# Nanobody variants against a bacterial cyclic nucleotide-binding domain protein

The target was a cyclic nucleotide-binding domain-containing protein from bacteria.

Target sequence: MSELARIETVVFLQSVDVFSYCKAEEVLRIAAIAQERSVAAGEKIYSANEPAEAMFCVVRGSVKVEPGNGETKIVGPLATFGGVDILRSRLRTTSATAETDTLLLAIESDDLFDLLSNNIEIVKALFRHLIERFQHE

Starting nanobody, numbered sequentially from its first residue: QVQLVESGGGLVQAGGSLRLSCAASGFTFPPSVMAWYRQAPGKEREWVAAIAVRSGFTKYADSVKGRFTISRDNAKNTVYLQMNSLKPEDTAVYYCYVLAQRIYWGQGTQVTVSA

Modelled complex:
């Protein structure tokens, strides 16, 4: 059963930082390929070395992301995880587990790439975000 | 150095109010998300409220919706949590969370709600 109405999904996604340079019409297209996924506390979302088939936005709750070598992160609402793997290697480099009952929006990698291939303005918005994040190193 | 300084915790009777503050400094770039988490003894740290810095969009855990309000001071990189109608179940250490280049945590401030 869907917990979010379509309008709530769009408003939420527009506030997610990786999509912050997208226009409302572009966020509507992202929302159209996003699927709700409810995850119980303690349930694994994915494990290291599995195929990376989706990225995720946290709507409510929290997710522990554990790299094989490195620091554990807690990812909460308005943040994303799992996106680097689908862009880089298509294999998970981390494990992700719900810490509490958690609601996610999942965006499957194939759907995302189909969307990007037909929507250059979304690609440009994602690049703007990445450039702003890393040009200040 | 990035610093997060929480304040405003304390002891309060059920039905009372507290306002938590978290002053964030030392960032080269503005944060994108600010939030509050809490951890009661013997439990996992749980999300309470979040605010998107650019849009002002807020989101709350169901357990606090209607009682707590997250807000921020645009000029000072300070996030607040107004906690009204407090319940003993709200007793926890409250942590400031800031997403910028990476995730930063405050040291925590104790909130104790007596019956």
């Amino acid at each position: 059963m869907s917990e979010l109405a379509r309008i709530e999904t769009v408003v939420f996604l527009q506030s997610v930082d990786v999509f912050s340079y997208c226009k409302a019409e572009e966020v509507l297209r992202i929302a159209a390929i996003a699927q709700e996924r409810s995850v119980a506390a303690g349930e694994k979302i994915y494990s290291a070395n599995e195929p990376a088939e989706a990225m995720f936005c946290v709507v409510r709750g929290s997710v522990k992301v554990e790299p094989g070598n490195g620091e554990t992160k807690i990812v909460g609402p308005l943040a994303t995880f799992g996106g680097v793997d689908i862009l880089r290697s298509r294999l998970r480099t981390t494990s992700a587990t719900a810490e509490t009952d958690t609601l996610l929006l999942a965006i499957e990698s194939d759907d995302l790439f189909d969307l990007l291939s037909n929507n250059i303005e979304i690609v440009k918005a994602l690049f703007r975000h990445l450039i702003e994040r890393f040009q200040h190193e | 150095q990035v610093q997060l300084v929480e304040s405003g915790g304390g002891l309060v009777q059920a039905g009372g109010s507290l306002r938590l503050s978290c002053a964030a400094s030392g960032f080269t770039f503005p944060p994108s998300v600010m939030a509050w988490y809490r951890q009661a003894p013997g439990k996992e740290r749980e999300w309470v409220a979040a605010i998107a810095v650019r849009s002002g969009f807020t989101k709350y855990a169901d357990s606090v919706k209607g009682r707590f309000t997250i807000s921020r001071d645009n000029a000072k990189n300070t996030v607040y949590l107004q906690m009204n109608s407090l319940k003993p179940e709200d007793t926890a250490v409250y942590y400031c969370y800031v997403l910028a280049q990476r995730i930063y945590w405050g040291q925590g401030t104790q909130v104790t709600v007596s019956a």

Nothing here was measured in a laboratory: the structures are computed, and each effect was called from how a structure prediction model scored the interface.

## CDR2 against the target's first helix

The first variant carried Ala52Phe/Phe57Leu, both in CDR2. In the starting design, Ala52 packed on target Ser15, while Phe57 sat among target Val11, Phe12, Ser15 and Leu78. Scored against the starting design, the Ala52Phe/Phe57Leu variant was predicted to be strongly detrimental, so neither substitution was kept. The model no longer settled on a placement for the binder, leaving no new contacts to read. One plausible reason is that leucine, lacking an aromatic ring, filled the greasy site less well than phenylalanine.

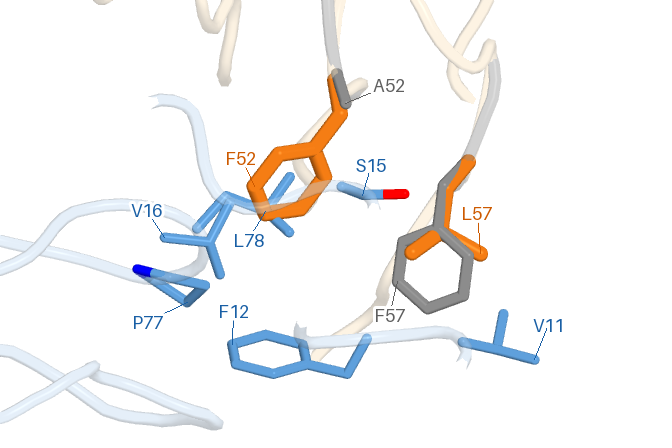
Ala52Phe and Phe57Leu laid onto the earlier design's pose, with the old side chains gray, the new ones orange and target residues including Val11, Phe12, Ser15 and Leu78 blue. In every panel, a dashed line is a polar contact in that particular model; the text goes by what most predictions agree on, which may be fewer bonds.

The next variant combined Ala50Asn/Phe57Asp. Ala50 had only marginal contact with target Pro77 and Leu78; Phe57 was the same residue packed against Val11, Phe12, Ser15 and Leu78. The binder with Ala50Asn/Phe57Asp was predicted to bind the target far less avidly than the starting design, which stayed the current lead. Again the complex had no reliable predicted arrangement. Aspartate probably suited this site poorly because it would bring a negative charge to a largely nonpolar surface.

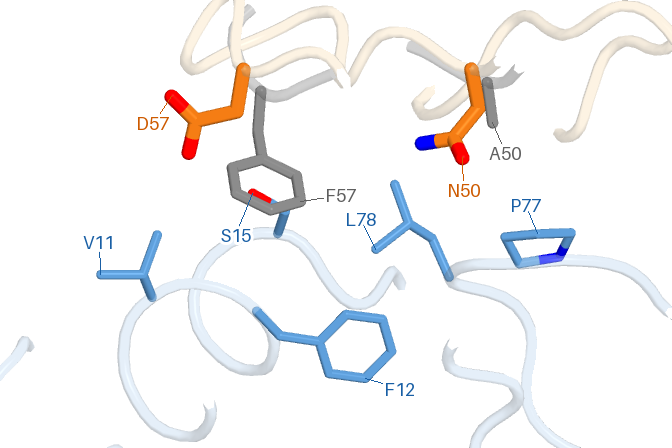
Phe57Asp and Ala50Asn beside target residues Val11, Phe12, Ser15, Pro77 and Leu78.

## CDR1, CDR2 and CDR3 across the site

Phe29Ile/Leu99Glu changed one residue in CDR1 and one in CDR3. Phe29 packed on target His136, and Leu99 lay at the edge of contact with target Asp17, Ala79 and Arg133. Phe29Ile/Leu99Glu was predicted to be highly unfavorable for binding, and the current lead was unchanged. The model offered no dependable pose. A likely contributor was the negative charge of Glu99 close to the like-charged Asp17, though the pair does not show how much each substitution cost.

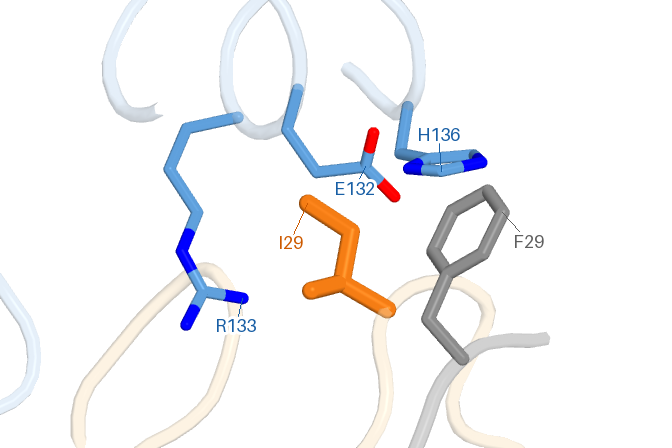
Phe29Ile near target residues Glu132, Arg133 and His136.

Ala52Asn/Tyr97Trp came next, in CDR2 and CDR3. Ala52 packed on target Ser15, and the side chain of Tyr97 hydrogen-bonded to the backbone of target Ile74. After Ala52Asn/Tyr97Trp, the binder was predicted to hold on to the target more tightly than the starting design did, and both substitutions were carried forward. Asn52 still packed on Ser15 and now hydrogen-bonded to its backbone; Trp97 retained the bond to Ile74. Ser32 of the binder lost its packing on target Asp17. The gain may reflect the polar group added at position 52, but the two effects were not separated.

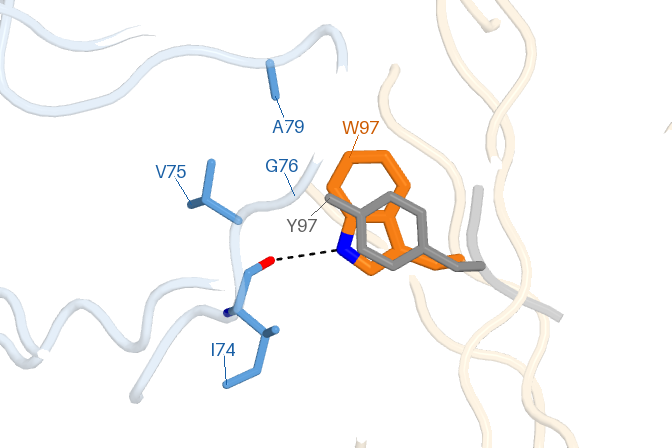
Tyr97Trp beside target residues Ile74, Val75, Gly76 and Ala79.

## CDR2 in the current lead

Asn52Tyr/Phe57Trp returned to CDR2. Asn52 packed on target Ser15 and hydrogen-bonded to its backbone, while Phe57 kept its place among Val11, Phe12, Ser15 and Leu78. Versus the current lead, the Asn52Tyr/Phe57Trp variant was probably much the weaker binder, by the model's estimate, and was dropped. No trustworthy interface came with it. Both new side chains were bulkier than the old ones, so crowding against the first helix is a reasonable guess.

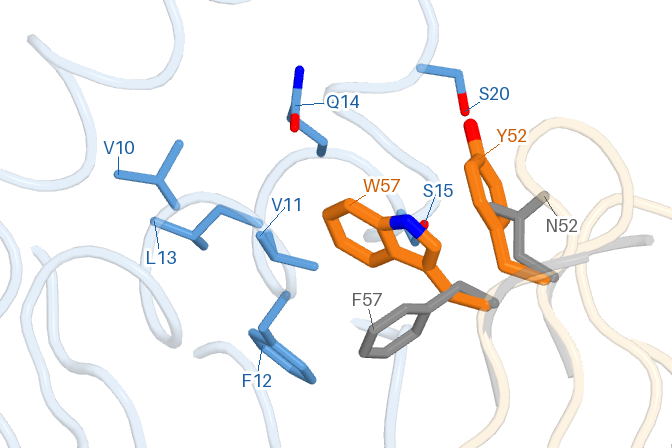
Asn52Tyr and Phe57Trp laid onto the earlier design's pose, near target residues including Val11, Phe12 and Ser15.

The following variant held Ile51Phe/Lys59Met. Ile51 only grazed target Leu78, and Lys59 packed on target Val59. Ile51Phe/Lys59Met probably made no difference to binding, according to the prediction, and the current lead was retained without it. Phe51 still only grazed Leu78, whereas Met59 packed on target Phe12, Val59 and Leu78. Methionine is long and nonpolar, which probably let it lie along this surface; the wider contact nevertheless brought no predicted gain.

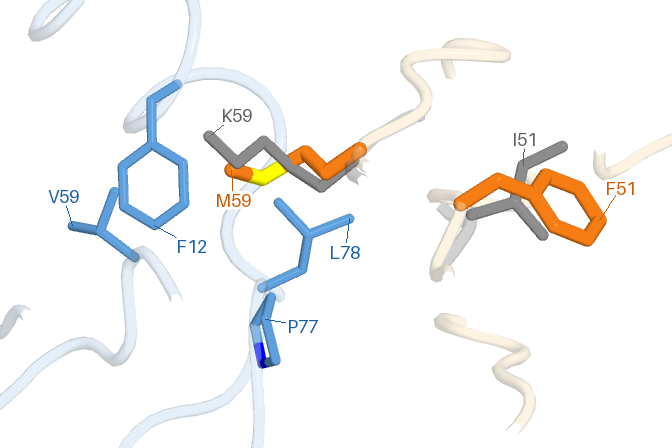
Lys59Met and Ile51Phe near target residues Phe12, Val59, Pro77 and Leu78.

## The three loops together

Asn52Phe/Arg102Leu paired CDR2 with CDR3. Asn52 was the residue bonded to the backbone of target Ser15, and Arg102 had slight contact with target Glu71 and Arg133. Scored on the current lead, the Asn52Phe/Arg102Leu variant was predicted to be severely detrimental, and it was not adopted. The modelled complex lost its definite arrangement. Phenylalanine's side chain cannot form the hydrogen bond that asparagine made, which may account for part of the loss.

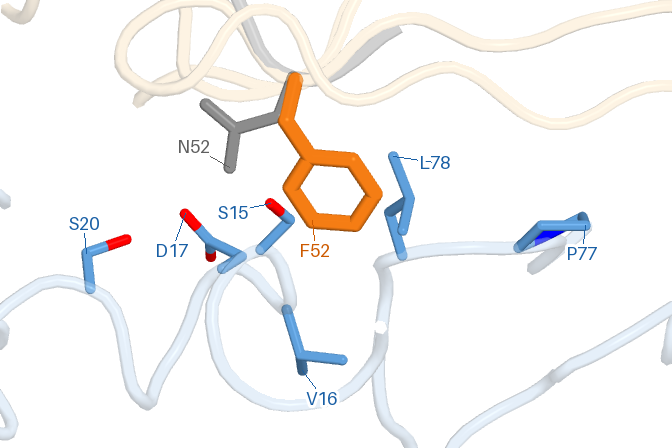
Asn52Phe laid onto the earlier design's pose, near target residues including Ser15, Asp17, Ser20 and Leu78.

Phe29Asp/Val33Arg altered CDR1 alone. In the current lead, Phe29 packed on target Glu132 and Arg133, and Val33 on target Leu78. The binder with Phe29Asp/Val33Arg was expected to bind the target far less avidly than the current lead, which stood. No credible binding mode was returned. The most straightforward inference is that a long, charged arginine replaced a small greasy residue facing Leu78, although Asp29 may have done harm as well.

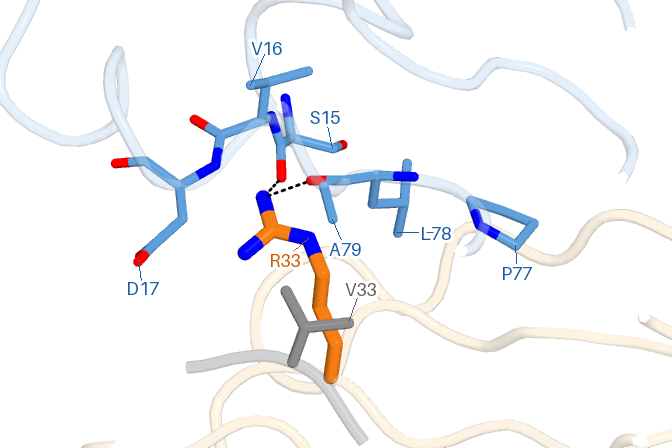
Val33Arg near target residues including Ser15, Asp17, Leu78 and Ala79.

Ser55Asn/Ala100Trp joined a CDR2 substitution to one in CDR3. Ser55 hydrogen-bonded to target Ser15, and the backbone of Ala100 hydrogen-bonded to target Arg133. Ser55Asn/Ala100Trp was predicted to be favorable for binding, and with both changes it became the current lead. Asn55 preserved the bond to Ser15. Trp100 had no lasting contact with the target, but the neighboring Leu99 now packed on target Ala79. The contacts do not fully explain the improvement, nor do they say which substitution mattered more.

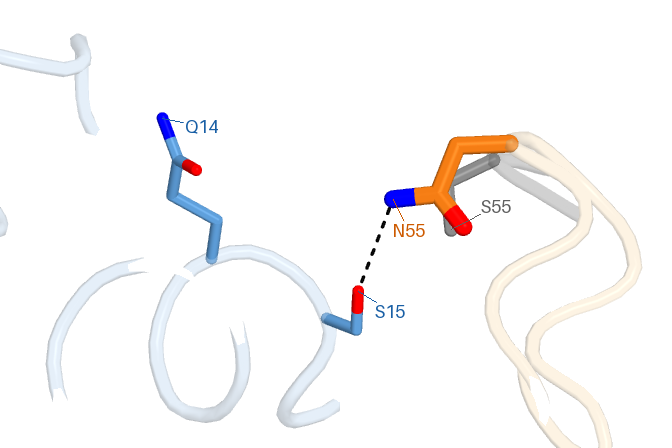
Ser55Asn beside target residues Gln14 and Ser15.

## CDR3 and its surroundings

Leu99Asn/Ile103Thr addressed two greasy CDR3 residues. Leu99 packed on target Asp17 and Ala79, and Ile103 on target Lys73. After Leu99Asn/Ile103Thr, the binder was predicted to hold on to the target much more loosely than the current lead did, so the lead was unaltered. The backbone of Asn99 hydrogen-bonded to target Arg133, and Ser32 gained a hydrogen bond to target Ser20. Against that, Thr103 made only faint contact with Glu71 and Lys73, and Trp47 of the binder lost its packing on target Arg60 and Gly61. Both new side chains were more polar, which probably weakened the nonpolar packing.

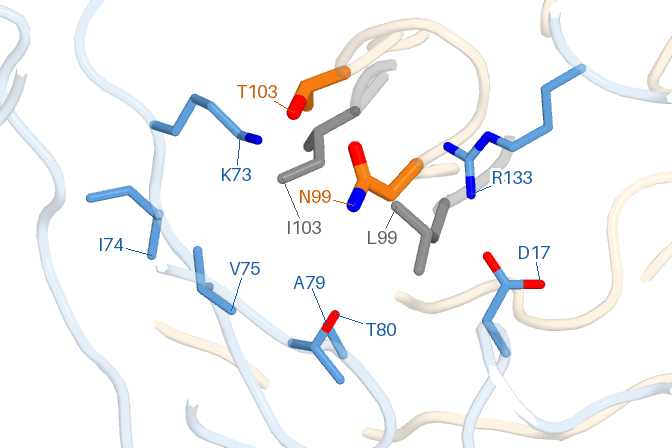
Leu99Asn and Ile103Thr near target residues including Asp17, Lys73, Ala79 and Arg133.

Asn52Asp/Arg54Val went back to CDR2. Asn52 packed on target Ser15 and bonded to its backbone, while Arg54 hydrogen-bonded to target Ser20. Versus the current lead, the Asn52Asp/Arg54Val variant was probably a far weaker binder, on this prediction, and was set aside. The model could not place it with confidence. Valine's side chain cannot hydrogen-bond, so the link to Ser20 was probably lost; any separate cost of Asp52 is unresolved.

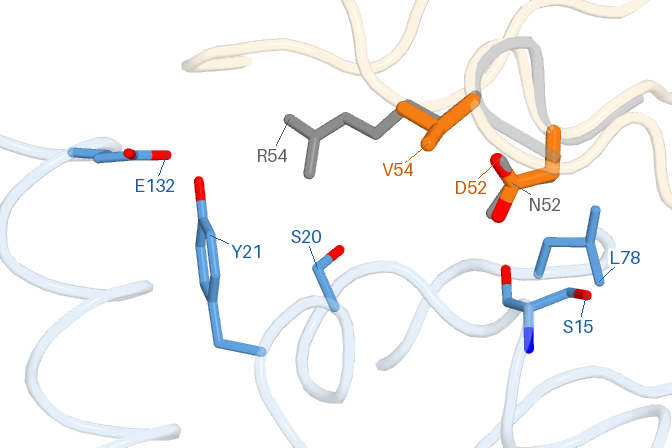
Asn52Asp and Arg54Val laid onto the earlier design's pose, near target residues including Ser15, Ser20 and Tyr21.

Phe29Trp/Ile103Phe enlarged one side chain in CDR1 and one in CDR3. Phe29 packed on target Glu132, and Ile103 on target Lys73. Phe29Trp/Ile103Phe probably impaired binding badly, the model indicated, and was not carried forward. Trp29 had no stable contact with the target. Phe103 packed on Lys73 and Val75, and Gln101 picked up packing on target Phe134. The larger tryptophan may not have fitted where phenylalanine had, but the contacts alone do not account for so large a drop.

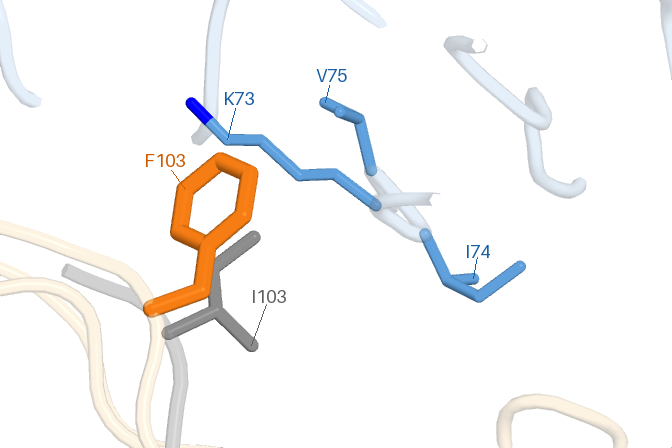
Ile103Phe near target residues Lys73, Ile74 and Val75.

Lys59Ser/Gln101Tyr involved CDR2 and CDR3. Lys59 packed on target Phe12 and Val59, and Gln101 on target Arg133. Scored beside the current lead, the Lys59Ser/Gln101Tyr variant was predicted to be markedly detrimental, leaving that lead in place. Tyr101 packed on Arg133, His136 and Glu137 and bonded to the backbone of His136, yet Ser59 merely skimmed Val59 and Pro77. Serine is probably too short to replace the packing lysine gave, though the added tyrosine contacts make the size of the loss hard to explain.

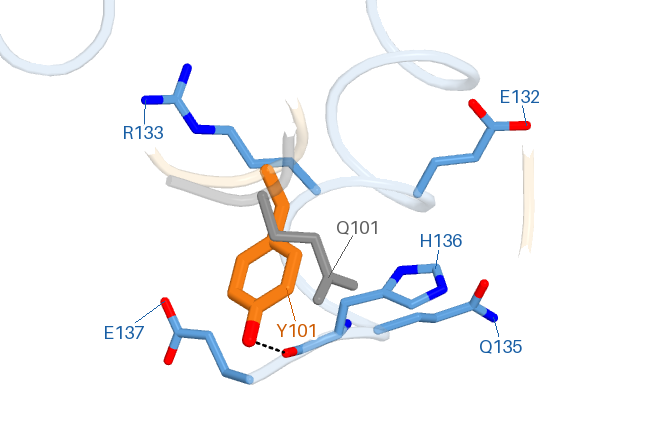
Gln101Tyr near target residues Glu132, Arg133, Gln135, His136 and Glu137.

Lys59Arg/Leu99Ile made two conservative changes. Lys59 packed on target Phe12 and Val59, and Leu99 on target Asp17 and Ala79. The binder with Lys59Arg/Leu99Ile was predicted to bind the target less avidly than the current lead, and it was declined. Arg59 bonded to the backbone of Val59 but gave up the packing; Ile99 touched Asp17 and Ala79 only lightly, while Val33 gained packing on Asp17. Isoleucine is as greasy as leucine but branched differently, which may have reduced its fit.

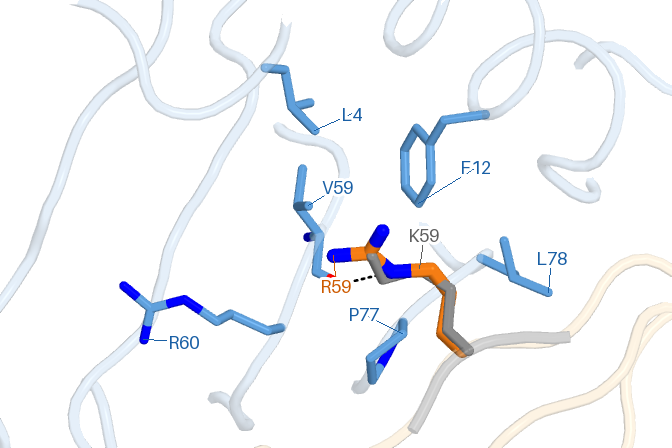
Lys59Arg near target residues including Phe12, Val59, Arg60 and Leu78.

Val33Thr/Phe57Pro spanned CDR1 and CDR2. Val33 packed on target Leu78, and Phe57 on Val11, Phe12, Ser15 and Leu78. Val33Thr/Phe57Pro was predicted to be extremely unfavorable for binding, and the current lead held. Its position on the target could not be modelled reliably. Proline is smaller than phenylalanine and not aromatic, so it probably left much of the greasy site unfilled.

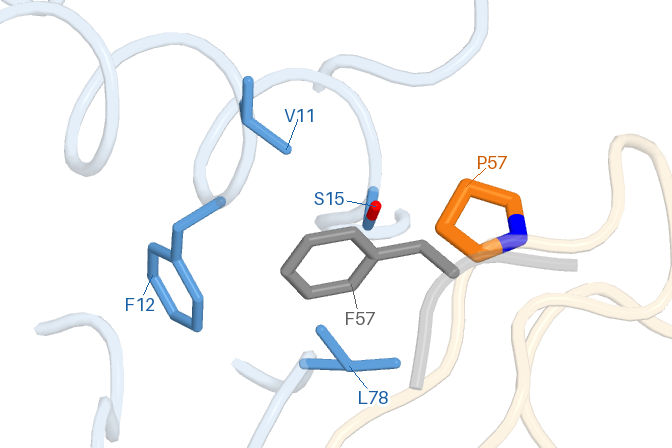
Phe57Pro beside target residues Val11, Phe12, Ser15 and Leu78.

Ile51Gln/Leu99Val again linked CDR2 and CDR3. Ile51 sat at the margin of target Leu78, and Leu99 packed on target Asp17 and Ala79. After Ile51Gln/Leu99Val, the binder was predicted to hold on to the target far more loosely than the current lead did, and neither substitution was retained. Gln51 stayed marginal to Leu78, Val99 came only lightly against Asp17, Ala79 and Arg133, and Trp47 lost its packing on target Gly61. Valine's shorter side chain probably reached the target less well than leucine's.

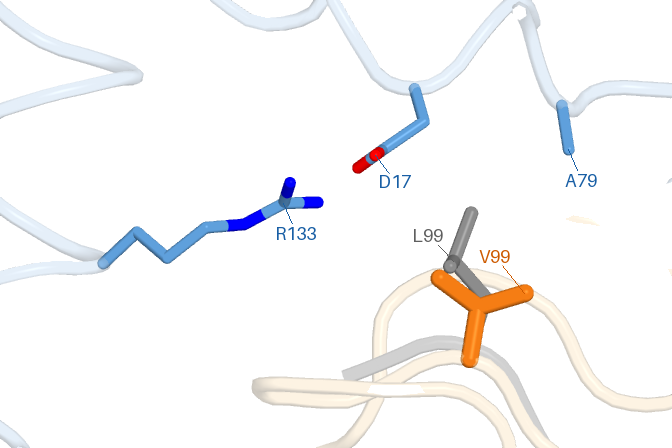
Leu99Val near target residues Asp17, Ala79 and Arg133.

## The overall best design

The best design overall combined Ala52Asn, Ser55Asn, Tyr97Trp and Ala100Trp. It was predicted to bind far better than the starting nanobody, with a confidently modelled interface.

Final sequence: QVQLVESGGGLVQAGGSLRLSCAASGFTFPPSVMAWYRQAPGKEREWVAAINVRNGFTKYADSVKGRFTISRDNAKNTVYLQMNSLKPEDTAVYYCWVLWQRIYWGQGTQVTVSA

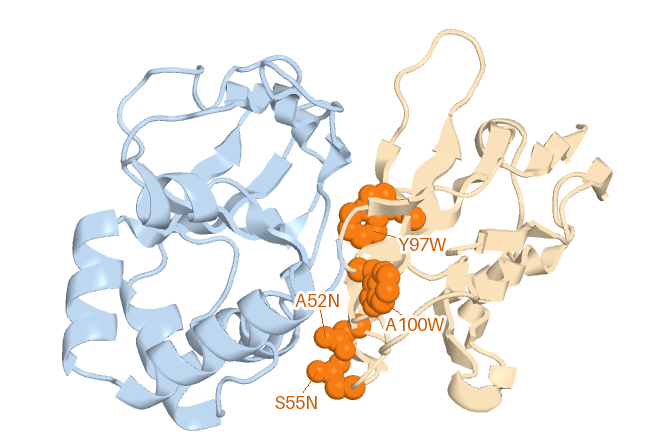
The whole final complex, with the target pale blue, the binder pale orange and the side chains that differ from the start shown as orange spheres.

## What this target wants from a binder

The predictions favored a greasy, aromatic center with polar contacts around it. Phenylalanine at binder position 57 is the clearest example: it met target Val11, Phe12, Ser15 and Leu78, and leucine, aspartate, tryptophan and proline all accompanied large predicted losses. Each came with a second substitution, so the cost of any one is uncertain.

Beside it, position 52 favored asparagine, which bonded to the backbone of target Ser15; phenylalanine, tyrosine and aspartate fared badly in their pairs. Position 55 can supply another polar contact to Ser15. Position 59 appears to need a long side chain that packs on Phe12 and Val59: lysine served, methionine seemed tolerable, and serine and arginine appeared in weaker variants.

In CDR3, leucine at position 99 is worth keeping against Asp17 and Ala79, since glutamate, asparagine, isoleucine and valine all appeared in losing pairs. Tryptophan at position 97 kept the bond to the backbone of Ile74, and tryptophan at 100 was part of a favorable pair without a clear contact of its own. Isoleucine at 103, phenylalanine at 29 and valine at 33 also look best left alone, on less evidence.

The main things to avoid are charge near the greasy patch around Leu78, extra bulk facing the first helix, and trading established packing for new contacts at the rim, which did not ensure a better prediction.